# Mutating a nanobody against a Halanaerobiales phosphoesterase

The nanobody covers a mostly helical surface of a phosphoesterase from Halanaerobiales, where leucines and a cysteine lie among polar and charged side chains.

Target sequence: MKIGVISDTHLPGVGRKLPKKLLEELRKVDLIVHAGDLTEEKYLNCLKSLNEVKAVAGNRDSFPLQEKLNEQLSFEIANKKISVIHGHQFGGRNVLQSLNYSFPESDVIIFGHTHRPVNEELGGKLFFNPGSPTDKRLEKNHTFGIIDIGDKVNGEIKILEEGS

Starting nanobody: EVQLVESGGGLVQAGGSLRLSCVASGIIDSLEFMAWYRQPPGNERDWVATIFPDSTRYADSVKGRFTVSRDNAKNTLYLQMNSLEPEDTATYYCWDLYRDIWGQGTLVTVSS

Residues are numbered sequentially along each chain, not by an antibody scheme. All structures and outcomes are computational predictions for the interface, not measurements. Each round mutates the template, the best design so far, beginning with the starting nanobody.

## Asp54 to Gln

Changing Asp54 to Gln in CDR2 makes the design rank far lower. Aspartate forms a salt bridge with the target's Arg27, which neutral glutamine cannot reproduce. The variant cannot be placed reliably on the target, so this explanation is an inference.

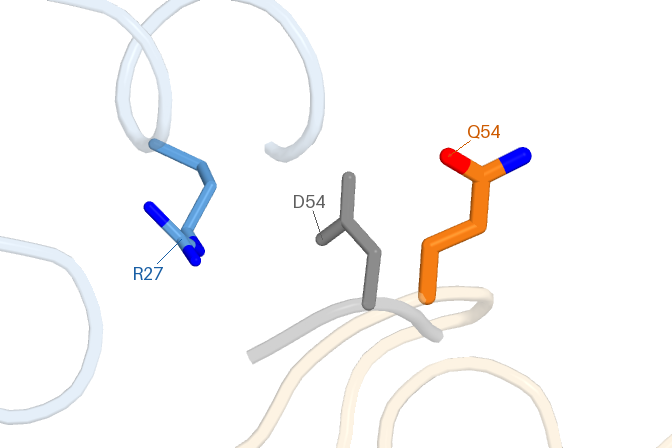
Asp54 to Gln, with the old side chain in gray, the new one in orange and the target's Arg27 in blue. In every panel, a dashed line is a polar contact in that particular model; the text counts only contacts that most of the models share.

## Phe33 to Asp

The CDR1 mutation Phe33 to Asp is computed to be unfavorable. The ring rests against the target's Glu24 and Arg27. The new contacts are uncertain, but aspartate offers less packing surface and may repel Glu24.

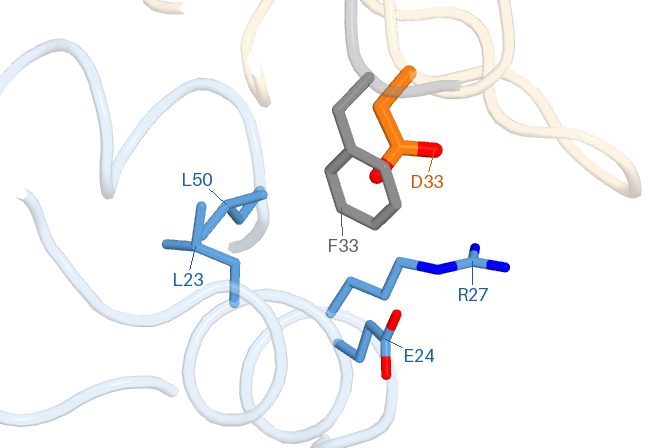
Phe33 to Asp, with target residues Leu23, Glu24, Arg27 and Leu50.

## Phe33 to Lys

Phe33 to Lys also ranks worse than the template, and its placement is unresolved. Since either charge is unfavorable, the likely common cost is losing the ring that lies along the target's Glu24 and Arg27.

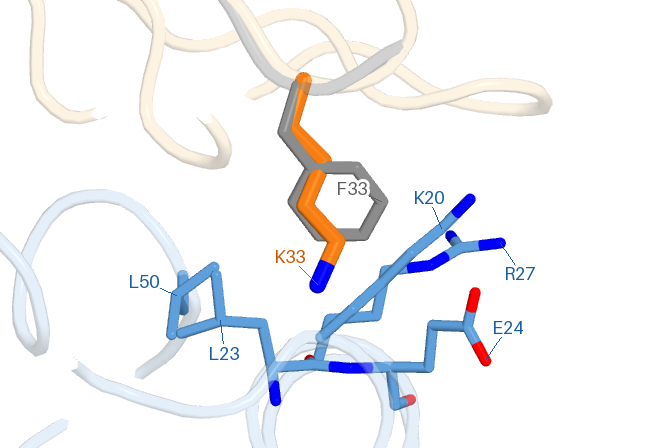
Phe33 to Lys, overlaid on the template's pose, with target residues Lys20, Glu24 and Arg27.

## Arg57 to Gln

With Arg57 to Gln in CDR2, the modelled interaction gets much weaker. Arginine hydrogen-bonds to the target backbone at Lys48 and Ser49, lies against Leu50 and Asn51, and forms a salt bridge with Glu52. No dependable pose emerges for glutamine, which is shorter and uncharged and probably cannot span this network.

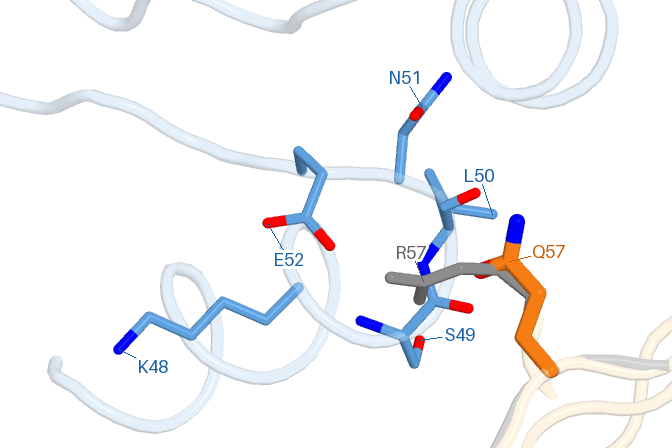
Arg57 to Gln, overlaid on the template's pose, with target residues Lys48 through Glu52.

## Leu97 to Phe

Leu97 to Phe in CDR3 leaves the ranking about level, so the template keeps leucine. The side chain exchanges packing against the target's Cys46 and Leu50 for contact with Leu23. The binder's Asp100 gains packing and a salt bridge with target Lys17, while its Glu32 loses the bridge to target Lys20 and its Phe33 leaves target Glu24. These changes appear to cancel.

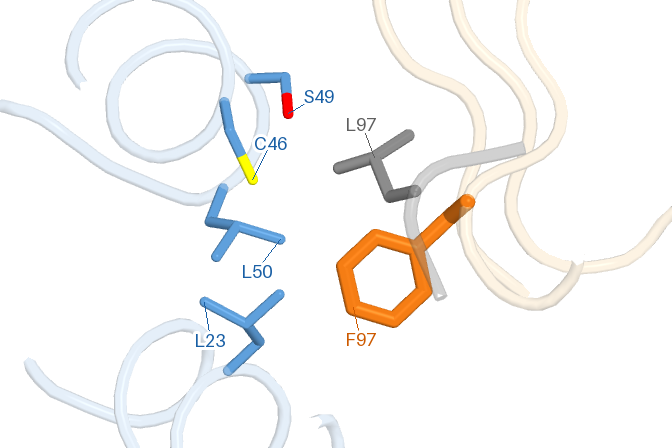
Leu97 to Phe, with target residues Leu23, Cys46, Ser49 and Leu50.

## Phe33 to Glu

Mutating Phe33 to Glu ranks the design lower. The variant's geometry is uncertain, but a longer acid apparently cannot replace the ring against the target's Glu24 and Arg27 either. Packing seems to matter more here than a possible charge pair.

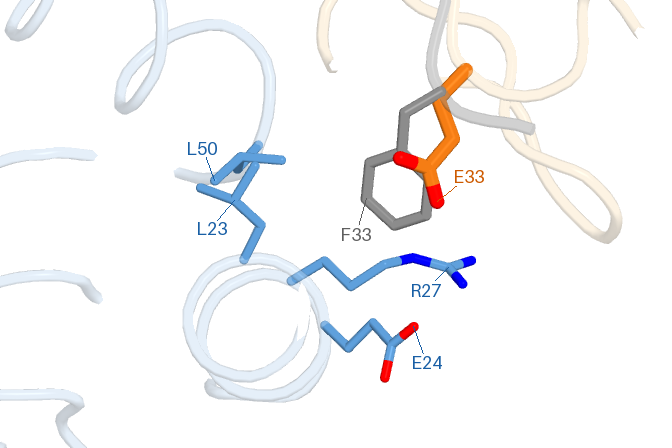
Phe33 to Glu, with target residues Leu23, Glu24, Arg27 and Leu50.

## Arg57 to Ile

Arg57 to Ile is computed to be strongly unfavorable. Isoleucine supplies nonpolar surface, but its side chain can neither hydrogen-bond to the target backbone nor pair with target Glu52. That is the probable cost, although the complex is not reliably modelled.

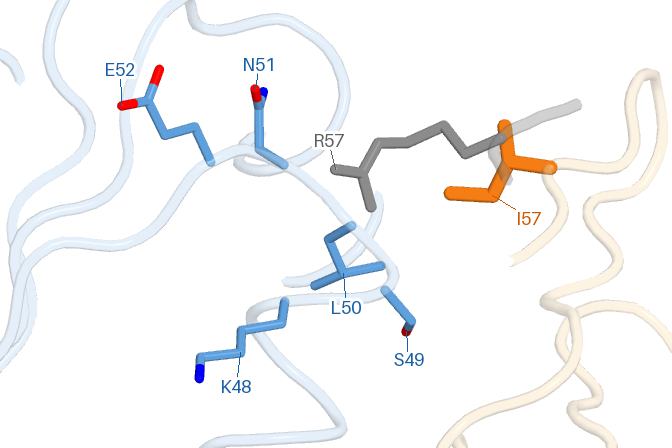
Arg57 to Ile, with target residues Lys48 through Glu52.

## Arg57 to Tyr

The design carrying Arg57 to Tyr ranks far worse, with no trustworthy placement. Tyrosine is large and can donate a hydrogen bond, so these properties alone seem insufficient. The target stretch from Lys48 to Glu52 may need arginine's flexible reach and charged, donor-rich tip.

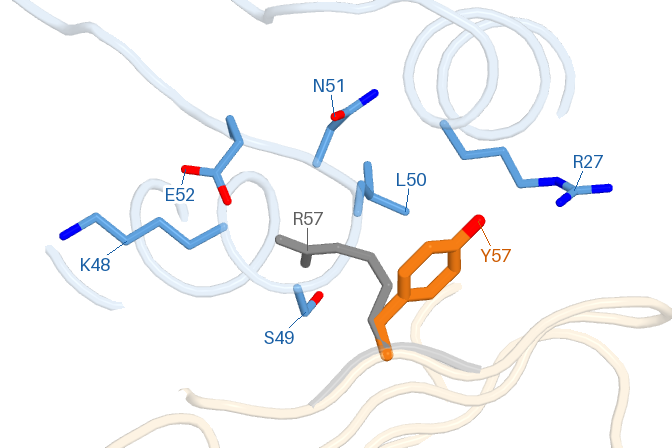
Arg57 to Tyr, overlaid on the template's pose, with target residues Arg27 and Lys48 through Glu52.

## Asp54 to Glu

Asp54 to Glu weakens the modelled interaction. The charge that pairs with the target's Arg27 remains, which may explain why the penalty is smaller than for glutamine. The extra methylene could misalign the salt bridge, but the pose is too uncertain to tell.

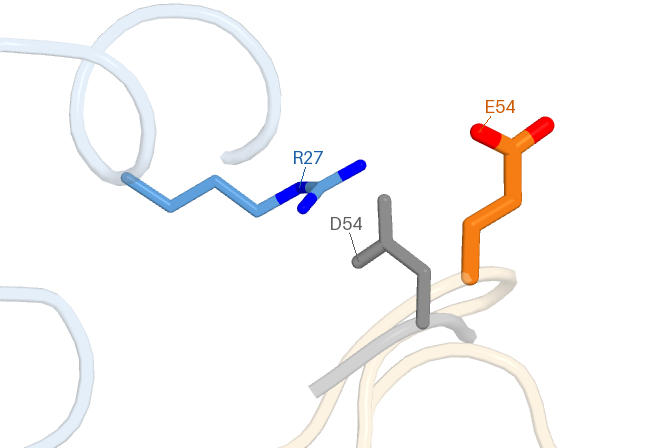
Asp54 to Glu, with the target's Arg27.

## Phe52 to Tyr

In CDR2, Phe52 to Tyr ranks far lower. Phenylalanine sits against the target's Arg27 and Leu50. Tyrosine adds only a hydroxyl, yet the nanobody no longer has a well-defined position, suggesting little tolerance for extra bulk or polarity.

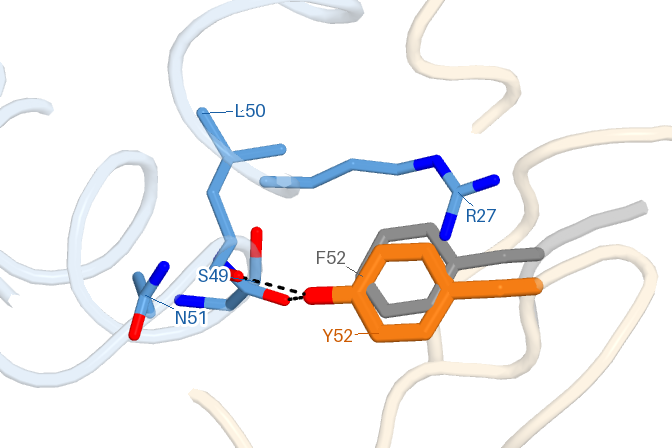
Phe52 to Tyr, with target residues Arg27, Ser49, Leu50 and Asn51.

## Phe52 to Asp

The modelled interaction becomes far weaker with Phe52 to Asp. An acid could in principle attract the target's Arg27, but it gives up the aromatic surface covering that residue and Leu50. The lost packing presumably dominates, though the new contacts are unresolved.

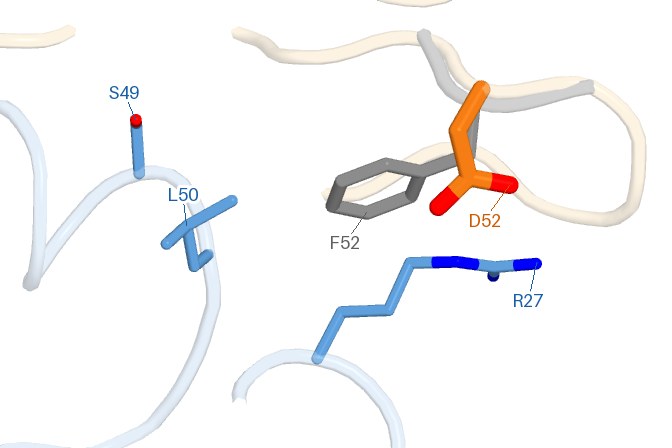
Phe52 to Asp, overlaid on the template's pose, with target residues Arg27, Ser49 and Leu50.

## Glu32 to Tyr

Glu32 to Tyr in CDR1 ranks about the same and is not carried forward. Glutamate forms a salt bridge with the target's Lys20 but also sits near its like-charged Glu24, whereas tyrosine makes no consistent contact. Removing an attraction and a repulsion together may have little net effect.

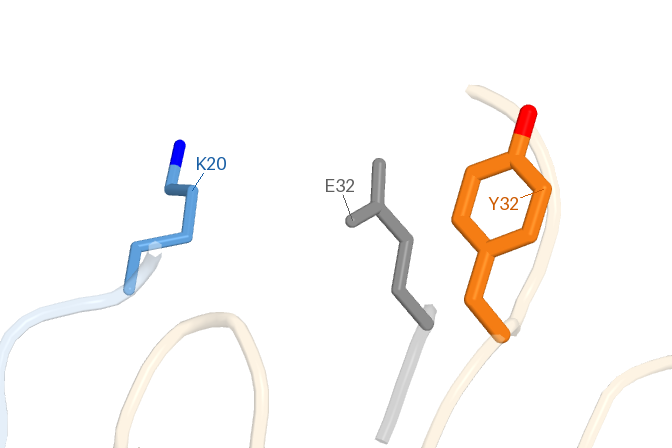
Glu32 to Tyr, with the target's Lys20.

## Trp95 to Tyr

Trp95 to Tyr in CDR3 ranks higher and becomes the template. Tryptophan leans on the target's Cys46, while the smaller tyrosine only grazes Lys42, Asn45, Cys46 and Ser49. Nearby, target Ser49 gains a hydrogen bond from the binder's framework Tyr37 and packing from its Leu97. The benefit may come from letting these neighbors settle against the helix.

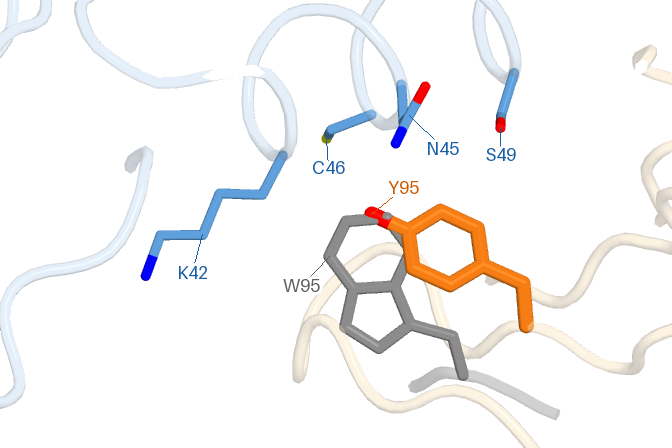
Trp95 to Tyr, with target residues Lys42, Asn45, Cys46 and Ser49.

## Leu97 to Ser

On the Tyr95 template, Leu97 to Ser makes the modelled interaction much stronger, and the template now carries both mutations. Leucine's packing against the target's Ser49 and Leu50 gives way to a hydrogen bond with Ser49, and the binder's Phe33 now reaches Leu50.

The binder's Tyr37 loses its bond to target Ser49, and its Asp100 loses a salt bridge with target Lys42. A small side chain that satisfies Ser49 while leaving room for Phe33 appears to outweigh those losses.

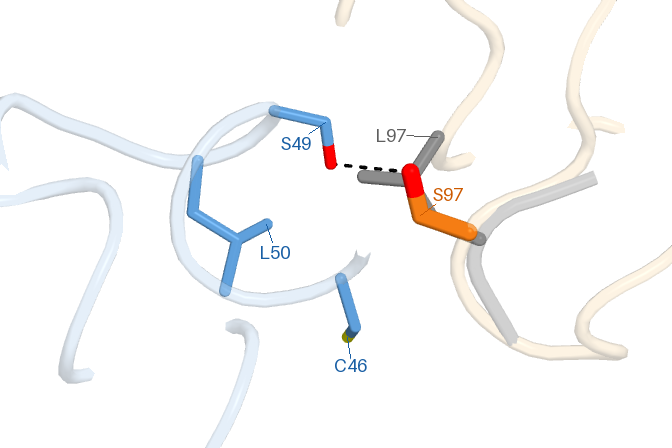
Leu97 to Ser, with target residues Cys46, Ser49 and Leu50.

## Phe52 to Leu

Phe52 to Leu ranks far worse than the new template. Leucine still touches the target's Arg27 but misses Leu50. Packing also disappears between binder Phe33 and target Glu24, and between binder Trp47 and target Ser49. Taken with the tyrosine and aspartate results, this suggests that the site needs phenylalanine's shape as well as its hydrophobicity.

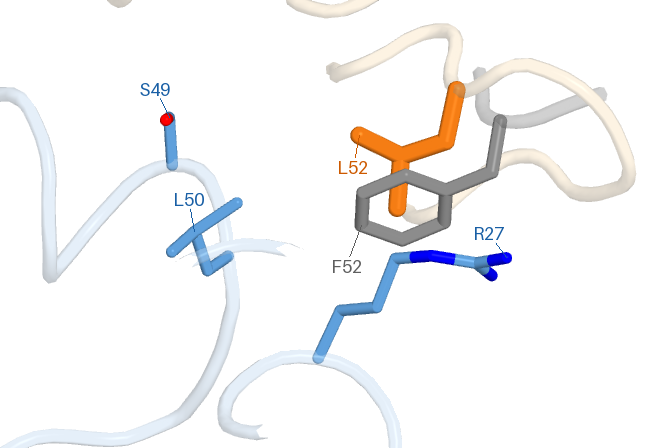
Phe52 to Leu, with target residues Arg27, Ser49 and Leu50.

## Asp54 to Ser

The mutation Asp54 to Ser is computed to be highly unfavorable. The salt bridge with the target's Arg27 disappears, and serine finds no lasting partner. Both neutral replacements carry large penalties, pointing to charge as this position's main contribution.

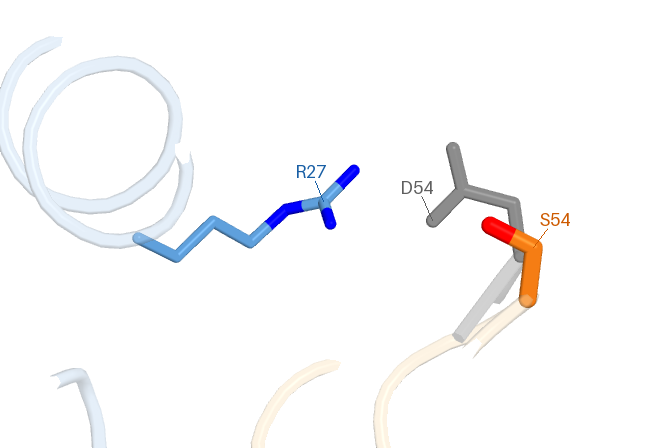
Asp54 to Ser, with the target's Arg27.

## Tyr95 to Gln

With Tyr95 to Gln, the design ranks far lower. In the current template, tyrosine rests on the target's Asn45. Glutamine holds no stable contact, and the nanobody shifts.

In the binder's framework, the Arg45 backbone gains a hydrogen bond to target Asn45 and Trp47 meets target Lys48, but Asp46 approaches the like-charged target Glu41. In CDR1, Glu32 loses its bridge to target Lys20, and Phe33 leaves target Lys20 and Leu23. An aromatic ring at position 95 may therefore help set the orientation of the whole nanobody.

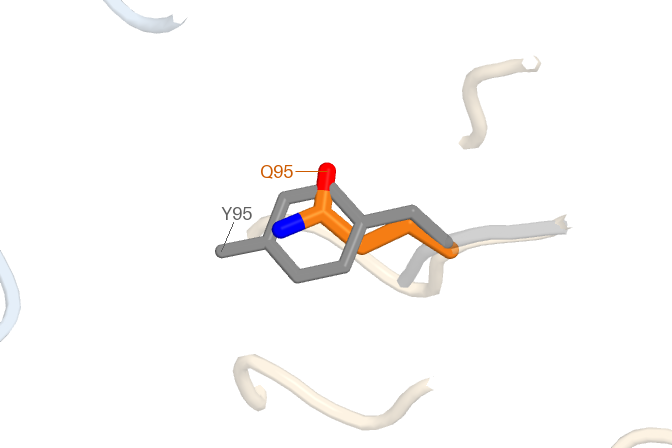
Tyr95 to Gln, with the template overlaid on the new pose and no target residue close enough to draw.

## Ser97 to Trp

Ser97 to Trp greatly weakens the modelled interaction. Tryptophan also hydrogen-bonds to the target's Ser49 and adds packing against Leu23, Cys46 and Ser49, while binder Arg57 gains a bond to the backbone of target Asn51. Binder Glu32 also moves clear of the like-charged target Glu24.

However, the binder's Phe33 trades target Lys20 and Leu23 for Arg27. The bulky indole may displace it, although the contacts do not fully explain so large a penalty.

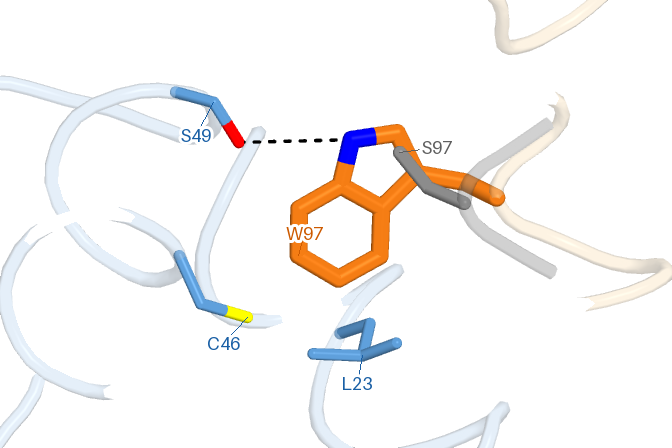
Ser97 to Trp, with the template overlaid on the new pose and target residues Leu23, Cys46 and Ser49.

## Trp95 to Tyr with Leu97 to Ser

The best design combines Trp95 to Tyr with Leu97 to Ser and ranks far higher than the starting nanobody, with a confidently predicted interface.

Final nanobody: EVQLVESGGGLVQAGGSLRLSCVASGIIDSLEFMAWYRQPPGNERDWVATIFPDSTRYADSVKGRFTVSRDNAKNTLYLQMNSLEPEDTATYYCYDSYRDIWGQGTLVTVSS

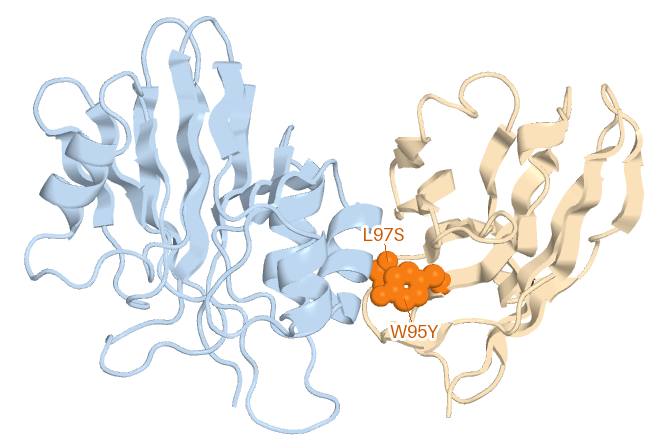
The final complex, with the target in pale blue, the nanobody in pale orange and its Tyr95 and Ser97 side chains as orange spheres.

The predictions favor a binder with Phe33 against the target's Lys20, Leu23, Glu24 and Leu50, and Phe52 against its Arg27 and Leu50. They favor a short acid at binder position 54 to pair with target Arg27. Arginine is preferred at position 57, although its final contacts are packing against target Leu50 and Asn51, leaving the role of its earlier polar bonds uncertain. In CDR3, they favor tyrosine at 95 beside target Asn45 and a small hydrogen-bonding residue at 97 facing target Ser49.

Binder position 32 appears more tolerant. The changes to avoid, by these predictions, are charge at 33, a smaller or more polar side chain at 52, a neutral or longer one at 54, replacement of Arg57, loss of the ring at 95 and tryptophan's bulk at 97.